# An antibody Fv against a tRNA-binding protein

The target was a tRNA-binding protein from the Terrabacteria group.

Target sequence: MNDIDLRVGVILSAEEFPEARRPAWKLLIHVGPLGTLRSSAQITRYPREELVGRRVVVAVNLGEKQIANFISQCLVLAAVDDEGTPYLLGVDEGAEPGQRVA

Starting Fv: VH: EVQLVESGGGLVKPGGSLRLSCAASGFTVNDYIMHWVRQTPEKRLEWVATILFDTNIKYFPDSVKGRFTISRDNAKNSLYLQMNSLRAEDTAVYYCARETILTDPQLKLFIDVWGQGTTVTVSS VL: DIVMTQTPLSLSVTPGQPASISCKSSQRVSGSPSFNYLNWYLQKPGQSPQLLIYYASNRFSGVPDRFSGSGSGTDFTLKISRVEAEDVGVYYCMQQKNPPYTFGGGTKVEIK

The two are predicted to dock like this:
């Protein structure tokens, strides 16, 4: 396993995740031909209404991770500052879900 | 009561166009993923269009891509299927369908409500 | 495209007897051990399809417990423990793992 597979995704839902040790959303992410994937992301600085419909960059080949009672299937990418604040990576509106990020 | 009622079907010649409507009641169309699914005369079910929530993200199988488009009208709580360049193989009963998200604990998606269907016949 | 193959094509059952319907996919429709993206629908005569089972084994609200689903990967089964007259119709499996979403060809269930 030598390559990170990065794709364009669209957030369909962001739901409360009280079982998480740190504040997080449970995300449902449409990844075009790859289907719909779940992710746990510590991006609660973004209100849910800002997230639904948003294009994000996801890593889809890092394996699944059990987080409390939830199975996370992909990693949502963010730039992280020195204080740990995440800033989501975005993609222009012309990009389609499932497109490779290179 | 959740209900979907399709309309706009009819007889149309090959190469023609037709616009189907789906009136929703008991829920808000923008809050759900909406689909069109058709049933051929041979009783096979075929997915033909999806629109994601209150977005303009839409997708289609290759068989109708470029010929069909899906849209919604929030004021009328309605879903539409615009069908262009119709072919004989597009003859079917067309259903609109709602897909819901079950949030506990793993986010699960499934089509839970279908409309009554409207019949499209493409014939010379 | 993921091809969904149902067997049998039709089934004639004495009331009160069990019925079993197989659905096989050309590719895996399981995303992980917890996710089987396979749903079952019943279309009764003159009606539109209605959801019976979602994600291989979960009964939808209001569906009688005589209906059960099982399977994973590429092989799925719908069982009706005791067929009743109201169970007559065409049963379809559907995969929702990857677009294009595809259905099995249907299994017609009739009462003898």
């Amino acid at each position: 396993m030598n390559d990170i597979d990065l794709r364009v995704g669209v957030i369909l839902s962001a739901e409360e995740f009280p079982e998480a040790r740190r504040p997080a959303w449970k995300l449902l992410i449409h990844v075009g031909p790859l289907g719909t994937l779940r992710s746990s992301a510590q991006i609660t600085r973004y209100p849910r209404e800002e997230l639904v419909g948003r294009r994000v960059v996801v890593a889809v080949n890092l394996g699944e991770k059990q987080i409390a009672n939830f199975i996370s299937q992909c990693l949502v990418l963010a730039a992280v500052d020195d204080e740990g604040t995440p800033y989501l990576l975005g993609v222009d509106e012309g990009a389609e879900p499932g497109q490779r990020v290179a | 009561e959740v209900q979907l009622v399709e309309s706009g079907g009819g007889l149309v010649k090959p190469g023609g166009s037709l616009r189907l409507s789906c009136a929703a009641s008991g829920f808000t169309v923008n809050d759900y993923i909406m689909h069109w699914v058709r049933q051929t005369p041979e009783k096979r079910l075929e997915w033909v269009a999806t629109i994601l929530f209150d977005t303009n993200i839409k997708y289609f199988p290759d068989s109708v891509k470029g010929r069909f488009t899906i849209s919604r009208d929030n004021a009328k709580n309605s879903l539409y299927l615009q069908m262009n360049s119709l072919r004989a193989e597009d003859t079917a009963v067309y259903y609109c369908a709602r897909e819901t998200i079950l949030t506990d604990p793993q986010l699960k998606l499934f089509i839970d409500v279908w409309g009554q269907g409207t019949t499209v016949t493409v014939s010379s | 495209d993921i091809v969904m193959t149902q067997t049998p094509l039709s089934l004639s059952v004495t009331p009160g007897q069990p019925a079993s319907i197989s659905c096989k996919s050309s590719q895996r429709v399981s995303g992980s051990p917890s996710f089987n993206y396979l749903n079952w629908y019943l279309q009764k005569p003159g009606q539109s399809p209605q959801l019976l089972i979602y994600y291989a084994s979960n009964r939808f609200s209001g569906v009688p417990d005589r209906f059960s689903g099982s399977g994973s990967g590429t092989d799925f089964t719908l069982k009706i423990s005791r067929v009743e007259a109201e169970d007559v119709g065409v049963y379809y499996c559907m995969q929702q793992k990857n677009p294009p979403y595809t259905f099995g060809g249907g299994t017609k269930v009739e009462i003898k």

Numbering is sequential along each chain. The prefixes H: and L: mark the binder's heavy and light chains, and target residues carry no prefix.

The site spanned strands and neighbouring loops. The strands presented hydrophobic residues (Leu12, Leu28, Phe70, Ile71) among polar and charged ones (Glu15, Lys26, His30, Arg38), while the loops contributed Pro33, Glu64 and Gln73. All structures and binding outcomes here were computed, and none was tested by experiment. Each trial was built on, and compared with, the best design so far, called the reference.

## Trial 1: L:G31T

L:Gly31, in CDR-L1, only grazed Glu64. Predicted binding by the L:G31T variant surpassed that of the starting design, and it became the reference. The threonine made light contact with both Glu64 and Gln73. Such faint contacts explained little, although replacing a flexible glycine may have steadied the loop.

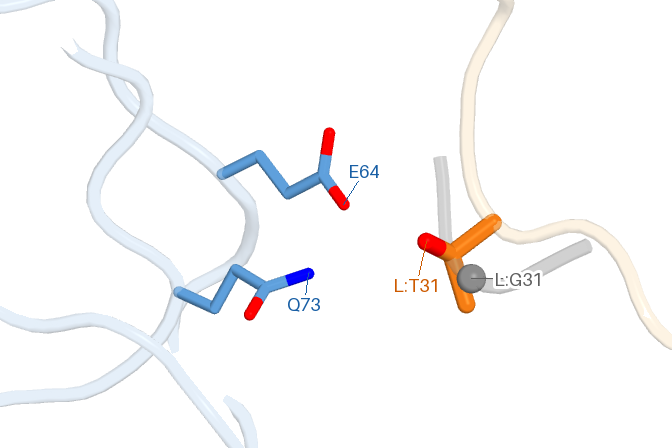
L:G31T beside Glu64 and Gln73, with the old residue in gray, the new one in orange and target residues in blue. Here and below, any dashes link polar atoms that lie close in one sampled model; some don't hold up in repeat predictions, and the text doesn't count them.

## Trial 2: H:K108L

H:Lys108, in CDR-H3, brushed Arg38. Relative to the reference, H:K108L gave a roughly equivalent predicted binder and was not kept. Leucine lay just as loosely against Arg38, suggesting that charge at this peripheral position mattered little.

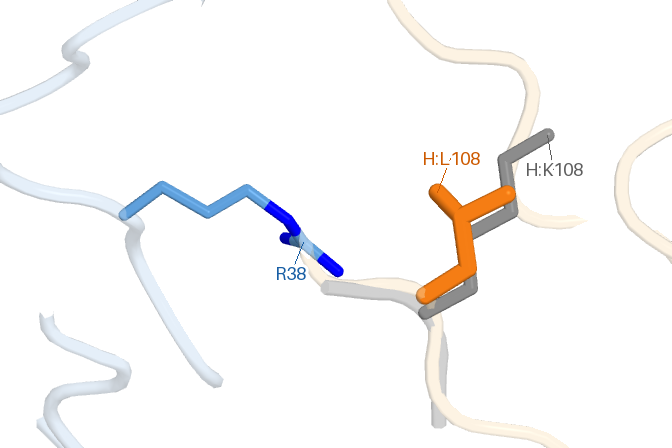
H:K108L beside Arg38.

## Trial 3: L:N98S

L:Asn98, in CDR-L3, hydrogen-bonded to the backbone of the target's Pro33 and Leu34. With L:N98S, the binder was predicted to hold the target about as firmly, and the reference stood. The shorter serine only skimmed Pro33, Leu34 and Gly35, and L:Pro99 lost its packing against Pro33. This edge of the interface probably contributed little.

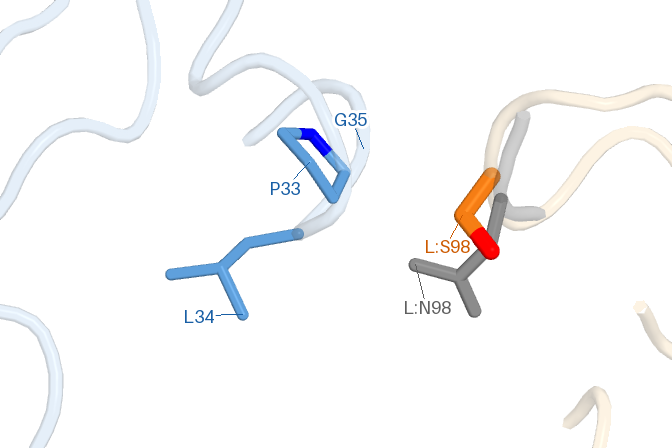
L:N98S with the target's Pro33, Leu34 and Gly35.

## Trial 4: H:L107F

H:Leu107, in CDR-H3, lay against Glu15, Lys26, Leu27, Leu28 and Phe70, with a backbone hydrogen bond to Arg38. Modelled binding by the H:L107F variant exceeded that of the reference, and the mutation was carried forward.

Phenylalanine kept those contacts and added packing against Ser13 and Arg38. Nearby, H:Asp104 gained a salt bridge to Lys26 but approached the like-charged Glu19, while H:Gln106 lost its hydrogen bond to Asn69. The larger ring probably filled the space better, since even charged side chains offer nonpolar stems to pack against.

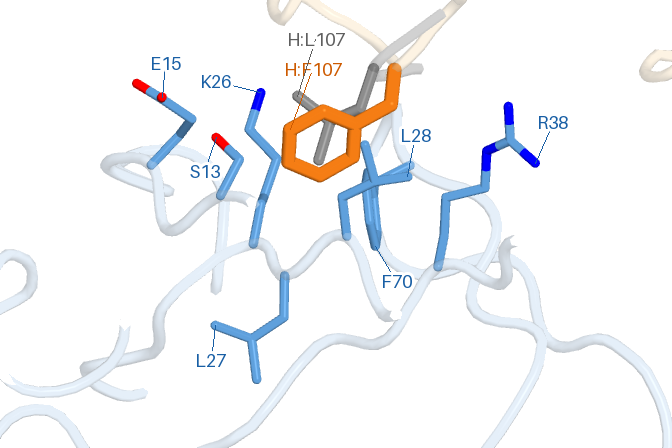
H:L107F among Ser13, Glu15, Lys26, Leu27, Leu28, Arg38 and Phe70.

## Trial 5: H:Y59S and H:F107D

H:Tyr59, in CDR-H2, packed against His30 and hydrogen-bonded to it, while H:Phe107 occupied the patch around Leu28. Together, H:Y59S and H:F107D made the Fv a far poorer predicted binder than the reference, and both were dropped. The variant could not be placed reliably on the target. Losing both rings and putting a carboxylate near Glu15 were plausible causes, but their effects could not be separated.

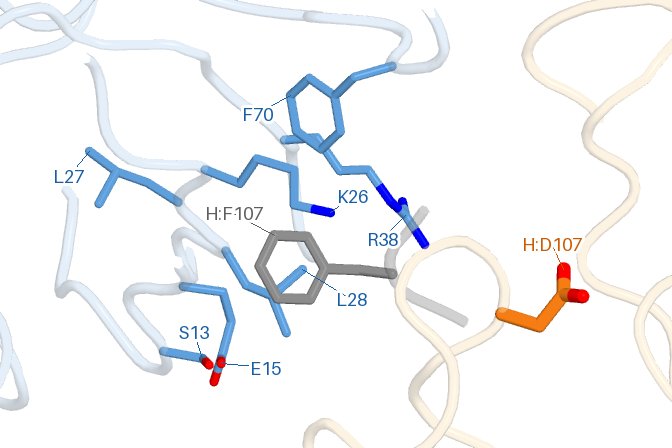
H:F107D laid onto the reference pose, near Glu15, Lys26, Leu28, Arg38 and Phe70.

## Trial 6: H:F53W

H:Phe53, in CDR-H2, rested on Leu12. With H:F53W, the binder was expected to hold the target about as firmly, so phenylalanine stayed. Tryptophan retained the Leu12 contact and reached Val52, but the extra aromatic surface apparently brought no net benefit.

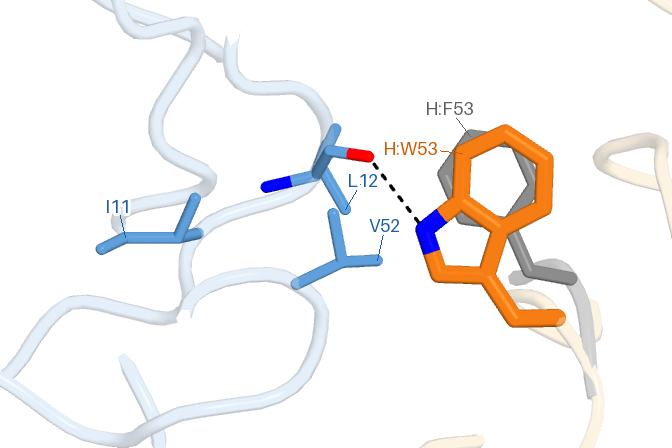
H:F53W beside Ile11, Leu12 and Val52.

## Trial 7: H:D104Q and H:F107R

In CDR-H3, H:Asp104 paired with Lys26 close to Glu19, and H:Phe107 lay against Leu28, Phe70 and their neighbours. Predicted binding with H:D104Q and H:F107R trailed far behind that of the reference, which was retained. No dependable binding geometry emerged. Arginine may have been repelled by Lys26 and Arg38, and glutamine could not form the salt bridge, but neither mutation was tested alone.

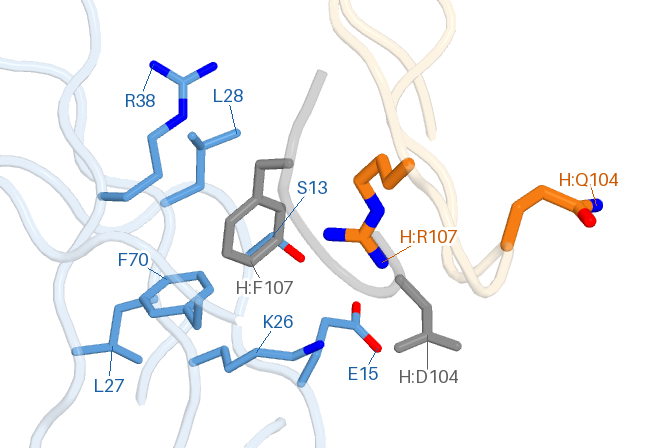
H:F107R and H:D104Q laid onto the reference pose, with Glu15, Lys26, Leu28, Arg38 and Phe70.

## Trial 8: H:Y59H

H:Tyr59 engaged His30 through packing and a hydrogen bond. Relative to the reference, H:Y59H gave a far poorer computed binder and was discarded. Histidine preserved both interactions, although H:Gln106 lost its hydrogen bond to the Ile71 backbone. The local contacts did not explain so large a drop.

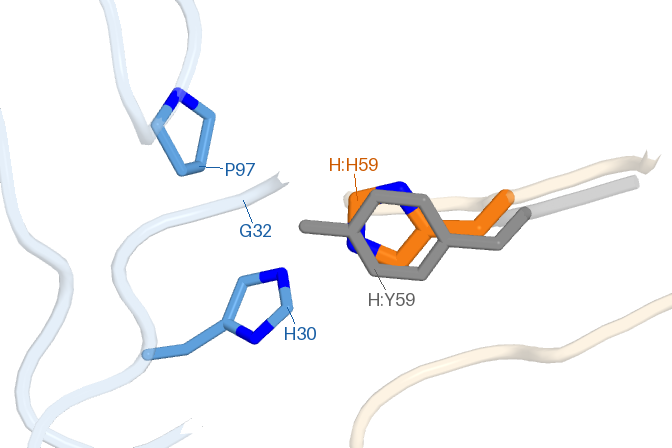
H:Y59H with His30, Gly32 and Pro97.

## Trial 9: H:F53N and L:Y37E

H:Phe53 leaned on Leu12, and L:Tyr37, in CDR-L1, hydrogen-bonded to Arg38 and Gln73. With H:F53N and L:Y37E, the binder was predicted to hold the target more firmly, and both mutations entered the reference.

The asparagine hydrogen-bonded to the Leu12 backbone, and the glutamate formed a salt bridge with Arg38. In addition, L:Thr31 now packed against Leu37, while L:Ser32 packed against Glu64 and bonded to Gln73. The charge pair, the backbone bond or the closer fit of CDR-L1 could each have helped, so neither mutation could be credited alone.

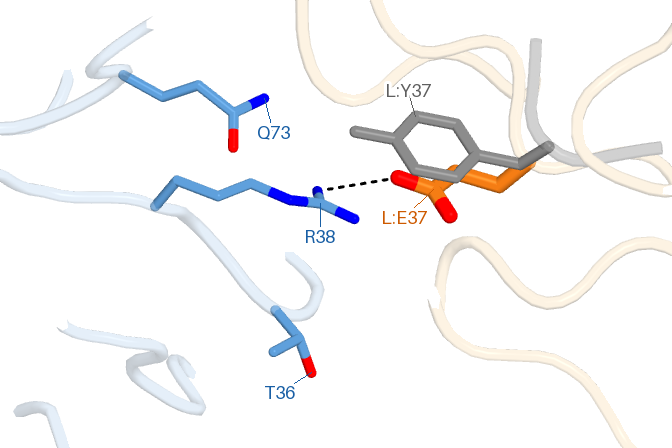
L:Y37E with Thr36, Arg38 and Gln73.

## Trial 10: L:P33Y and L:E37Q

In CDR-L1, L:Pro33 sat against Glu64 and L:Glu37 paired with Arg38. Modelled binding with L:P33Y and L:E37Q fell short of that of the reference, and neither was kept. Tyrosine still packed against Glu64 and added a backbone hydrogen bond to it, whereas glutamine merely brushed Thr36. The lost salt bridge was a likely cause, though removing proline may also have loosened the loop.

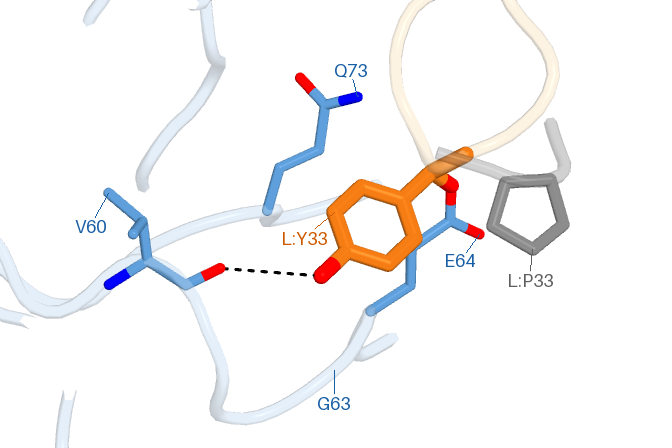
L:P33Y near Val60, Gly63, Glu64 and Gln73.

## Trial 11: H:L52Q and H:Y59T

In CDR-H2, H:Leu52 packed against Leu12 and His30, and H:Tyr59 also held His30. Relative to the reference, H:L52Q with H:Y59T gave a much poorer predicted binder, and the pair was dropped. The modelled complex was too uncertain to assign contacts. A more polar side chain and a shorter one may together have undone the packing around His30.

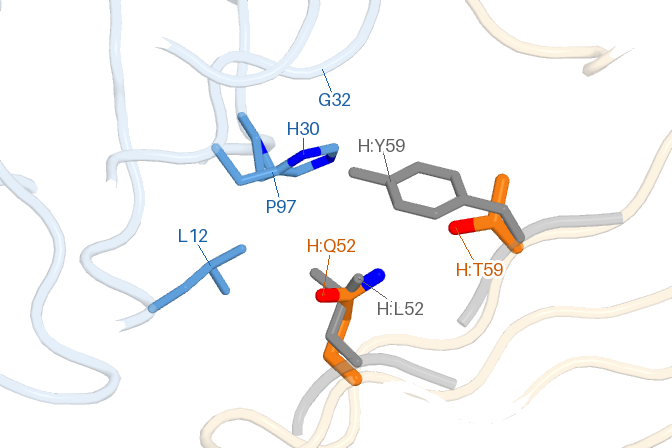
H:L52Q and H:Y59T laid onto the reference pose, with Leu12, His30, Gly32 and Pro97.

## Trial 12: H:P105G and L:K97R

H:Pro105, in CDR-H3, packed against Asn69 and made a backbone hydrogen bond to Lys26. L:Lys97, in CDR-L3, grazed Leu34 and Gly35. With H:P105G and L:K97R, the binder held the target about as firmly in the prediction, leaving the reference unchanged.

Glycine only skimmed Lys26 and Phe70, and arginine lay loosely along the target from Pro33 to Thr36. H:Thr103 and H:Asp104 lost their bonds to Lys26. Either those bonds mattered little, or new packing by H:Thr55 and H:Ile101 compensated.

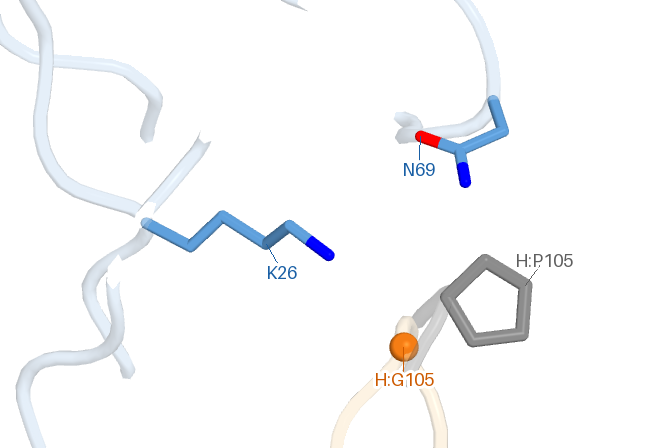
H:P105G beside Lys26 and Asn69.

## Trial 13: L:P33R

L:Pro33 rested against Glu64. Predicted binding by the L:P33R variant trailed that of the reference, so proline stayed. Despite its complementary charge, arginine found no lasting partner on the target, and CDR-H3 lost hydrogen bonds to Lys26 and Ile71. Proline's rigidity may have supported the shape of CDR-L1, a reading also consistent with trial 10.

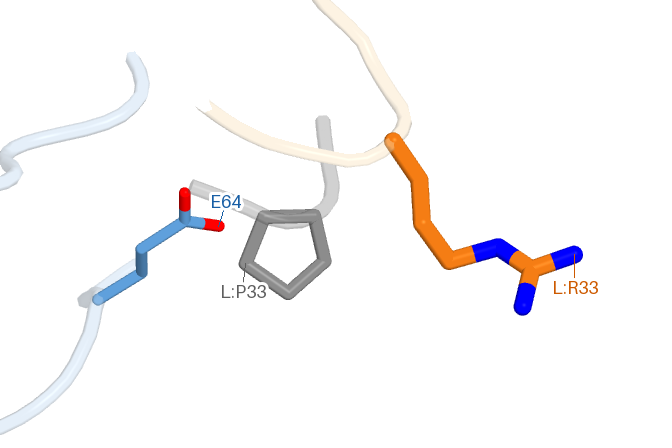
L:P33R with Glu64.

## Trial 14: L:F35D

L:Phe35, in CDR-L1, packed against Arg38, Ile71 and Gln73. Relative to the reference, L:F35D made the Fv a poorer predicted binder and was not kept. Aspartate formed a salt bridge with Arg38 but gave up the ring's packing, and H:Thr103 and H:Asp104 lost their bonds to Lys26. The added charge pair apparently could not make up for the lost contacts.

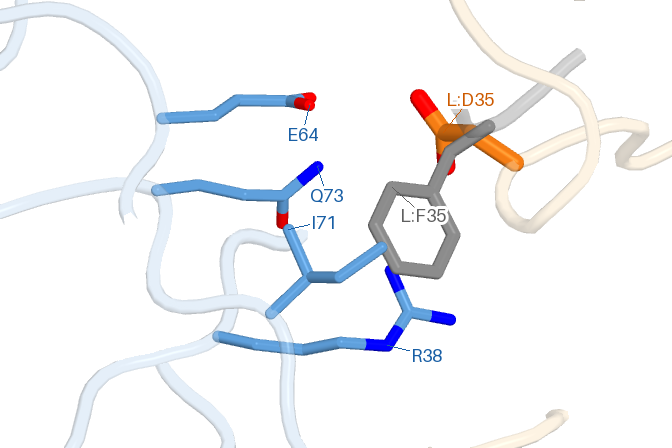
L:F35D with Arg38, Glu64, Ile71 and Gln73.

## Trial 15: L:F35Y

L:F35Y added a hydroxyl to the same ring, which lay against Arg38, Ile71 and Gln73. With this mutation, the binder was predicted to hold the target less firmly, and the reference stood. Tyrosine packed only against Arg38, and the same bonds to Lys26 disappeared. Both replacements thus lost the packing against Ile71 and Gln73, suggesting that this spot suited a wholly nonpolar ring.

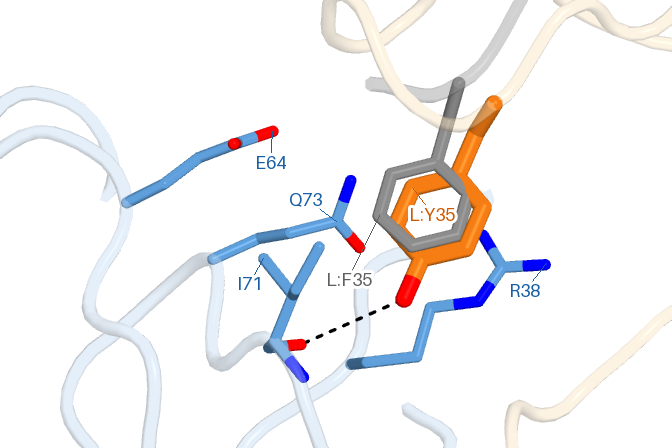
L:F35Y with Arg38, Glu64, Ile71 and Gln73.

## The final design

The best design was that of trial 9, carrying H:F53N, H:L107F, L:G31T and L:Y37E. Its predicted binding far surpassed that of the starting Fv, and its interface was modelled with confidence.

Final Fv: VH: EVQLVESGGGLVKPGGSLRLSCAASGFTVNDYIMHWVRQTPEKRLEWVATILNDTNIKYFPDSVKGRFTISRDNAKNSLYLQMNSLRAEDTAVYYCARETILTDPQFKLFIDVWGQGTTVTVSS VL: DIVMTQTPLSLSVTPGQPASISCKSSQRVSTSPSFNELNWYLQKPGQSPQLLIYYASNRFSGVPDRFSGSGSGTDFTLKISRVEAEDVGVYYCMQQKNPPYTFGGGTKVEIK

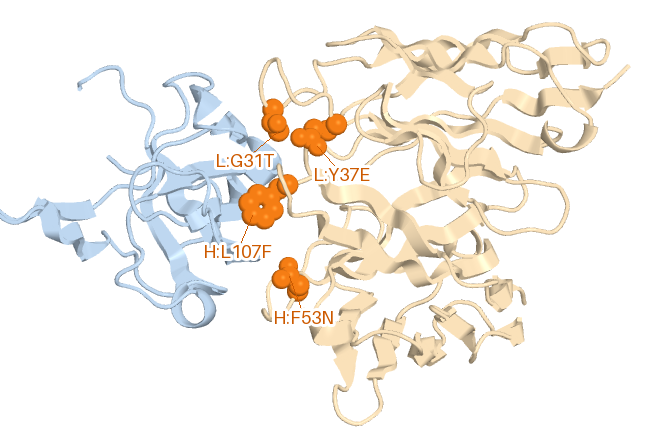
The whole final complex, with the target in pale blue, the binder in pale orange and side chains that differ from the start as orange spheres.

## What this target wanted from a binder

The predictions favored aromatic side chains as anchors: H:Phe107 against Leu28, Phe70 and the surrounding charged residues, H:Tyr59 against His30, and L:Phe35 against Arg38, Ile71 and Gln73. They also favored L:Thr31 over glycine and a rigid L:Pro33 beside Glu64. An acidic L:Glu37 facing Arg38 and a polar H:Asn53 bonded to the Leu12 backbone were favored as a pair.

The mutations tried at H:Pro105, H:Lys108, L:Lys97 and L:Asn98 made little predicted difference. By contrast, the predictions argued against even conservative changes to H:Tyr59 or L:Phe35, and against trading ring packing for a salt bridge. A charged residue in place of H:Phe107 or a polar one in place of H:Leu52 also looked best avoided, although these appeared only in double mutants.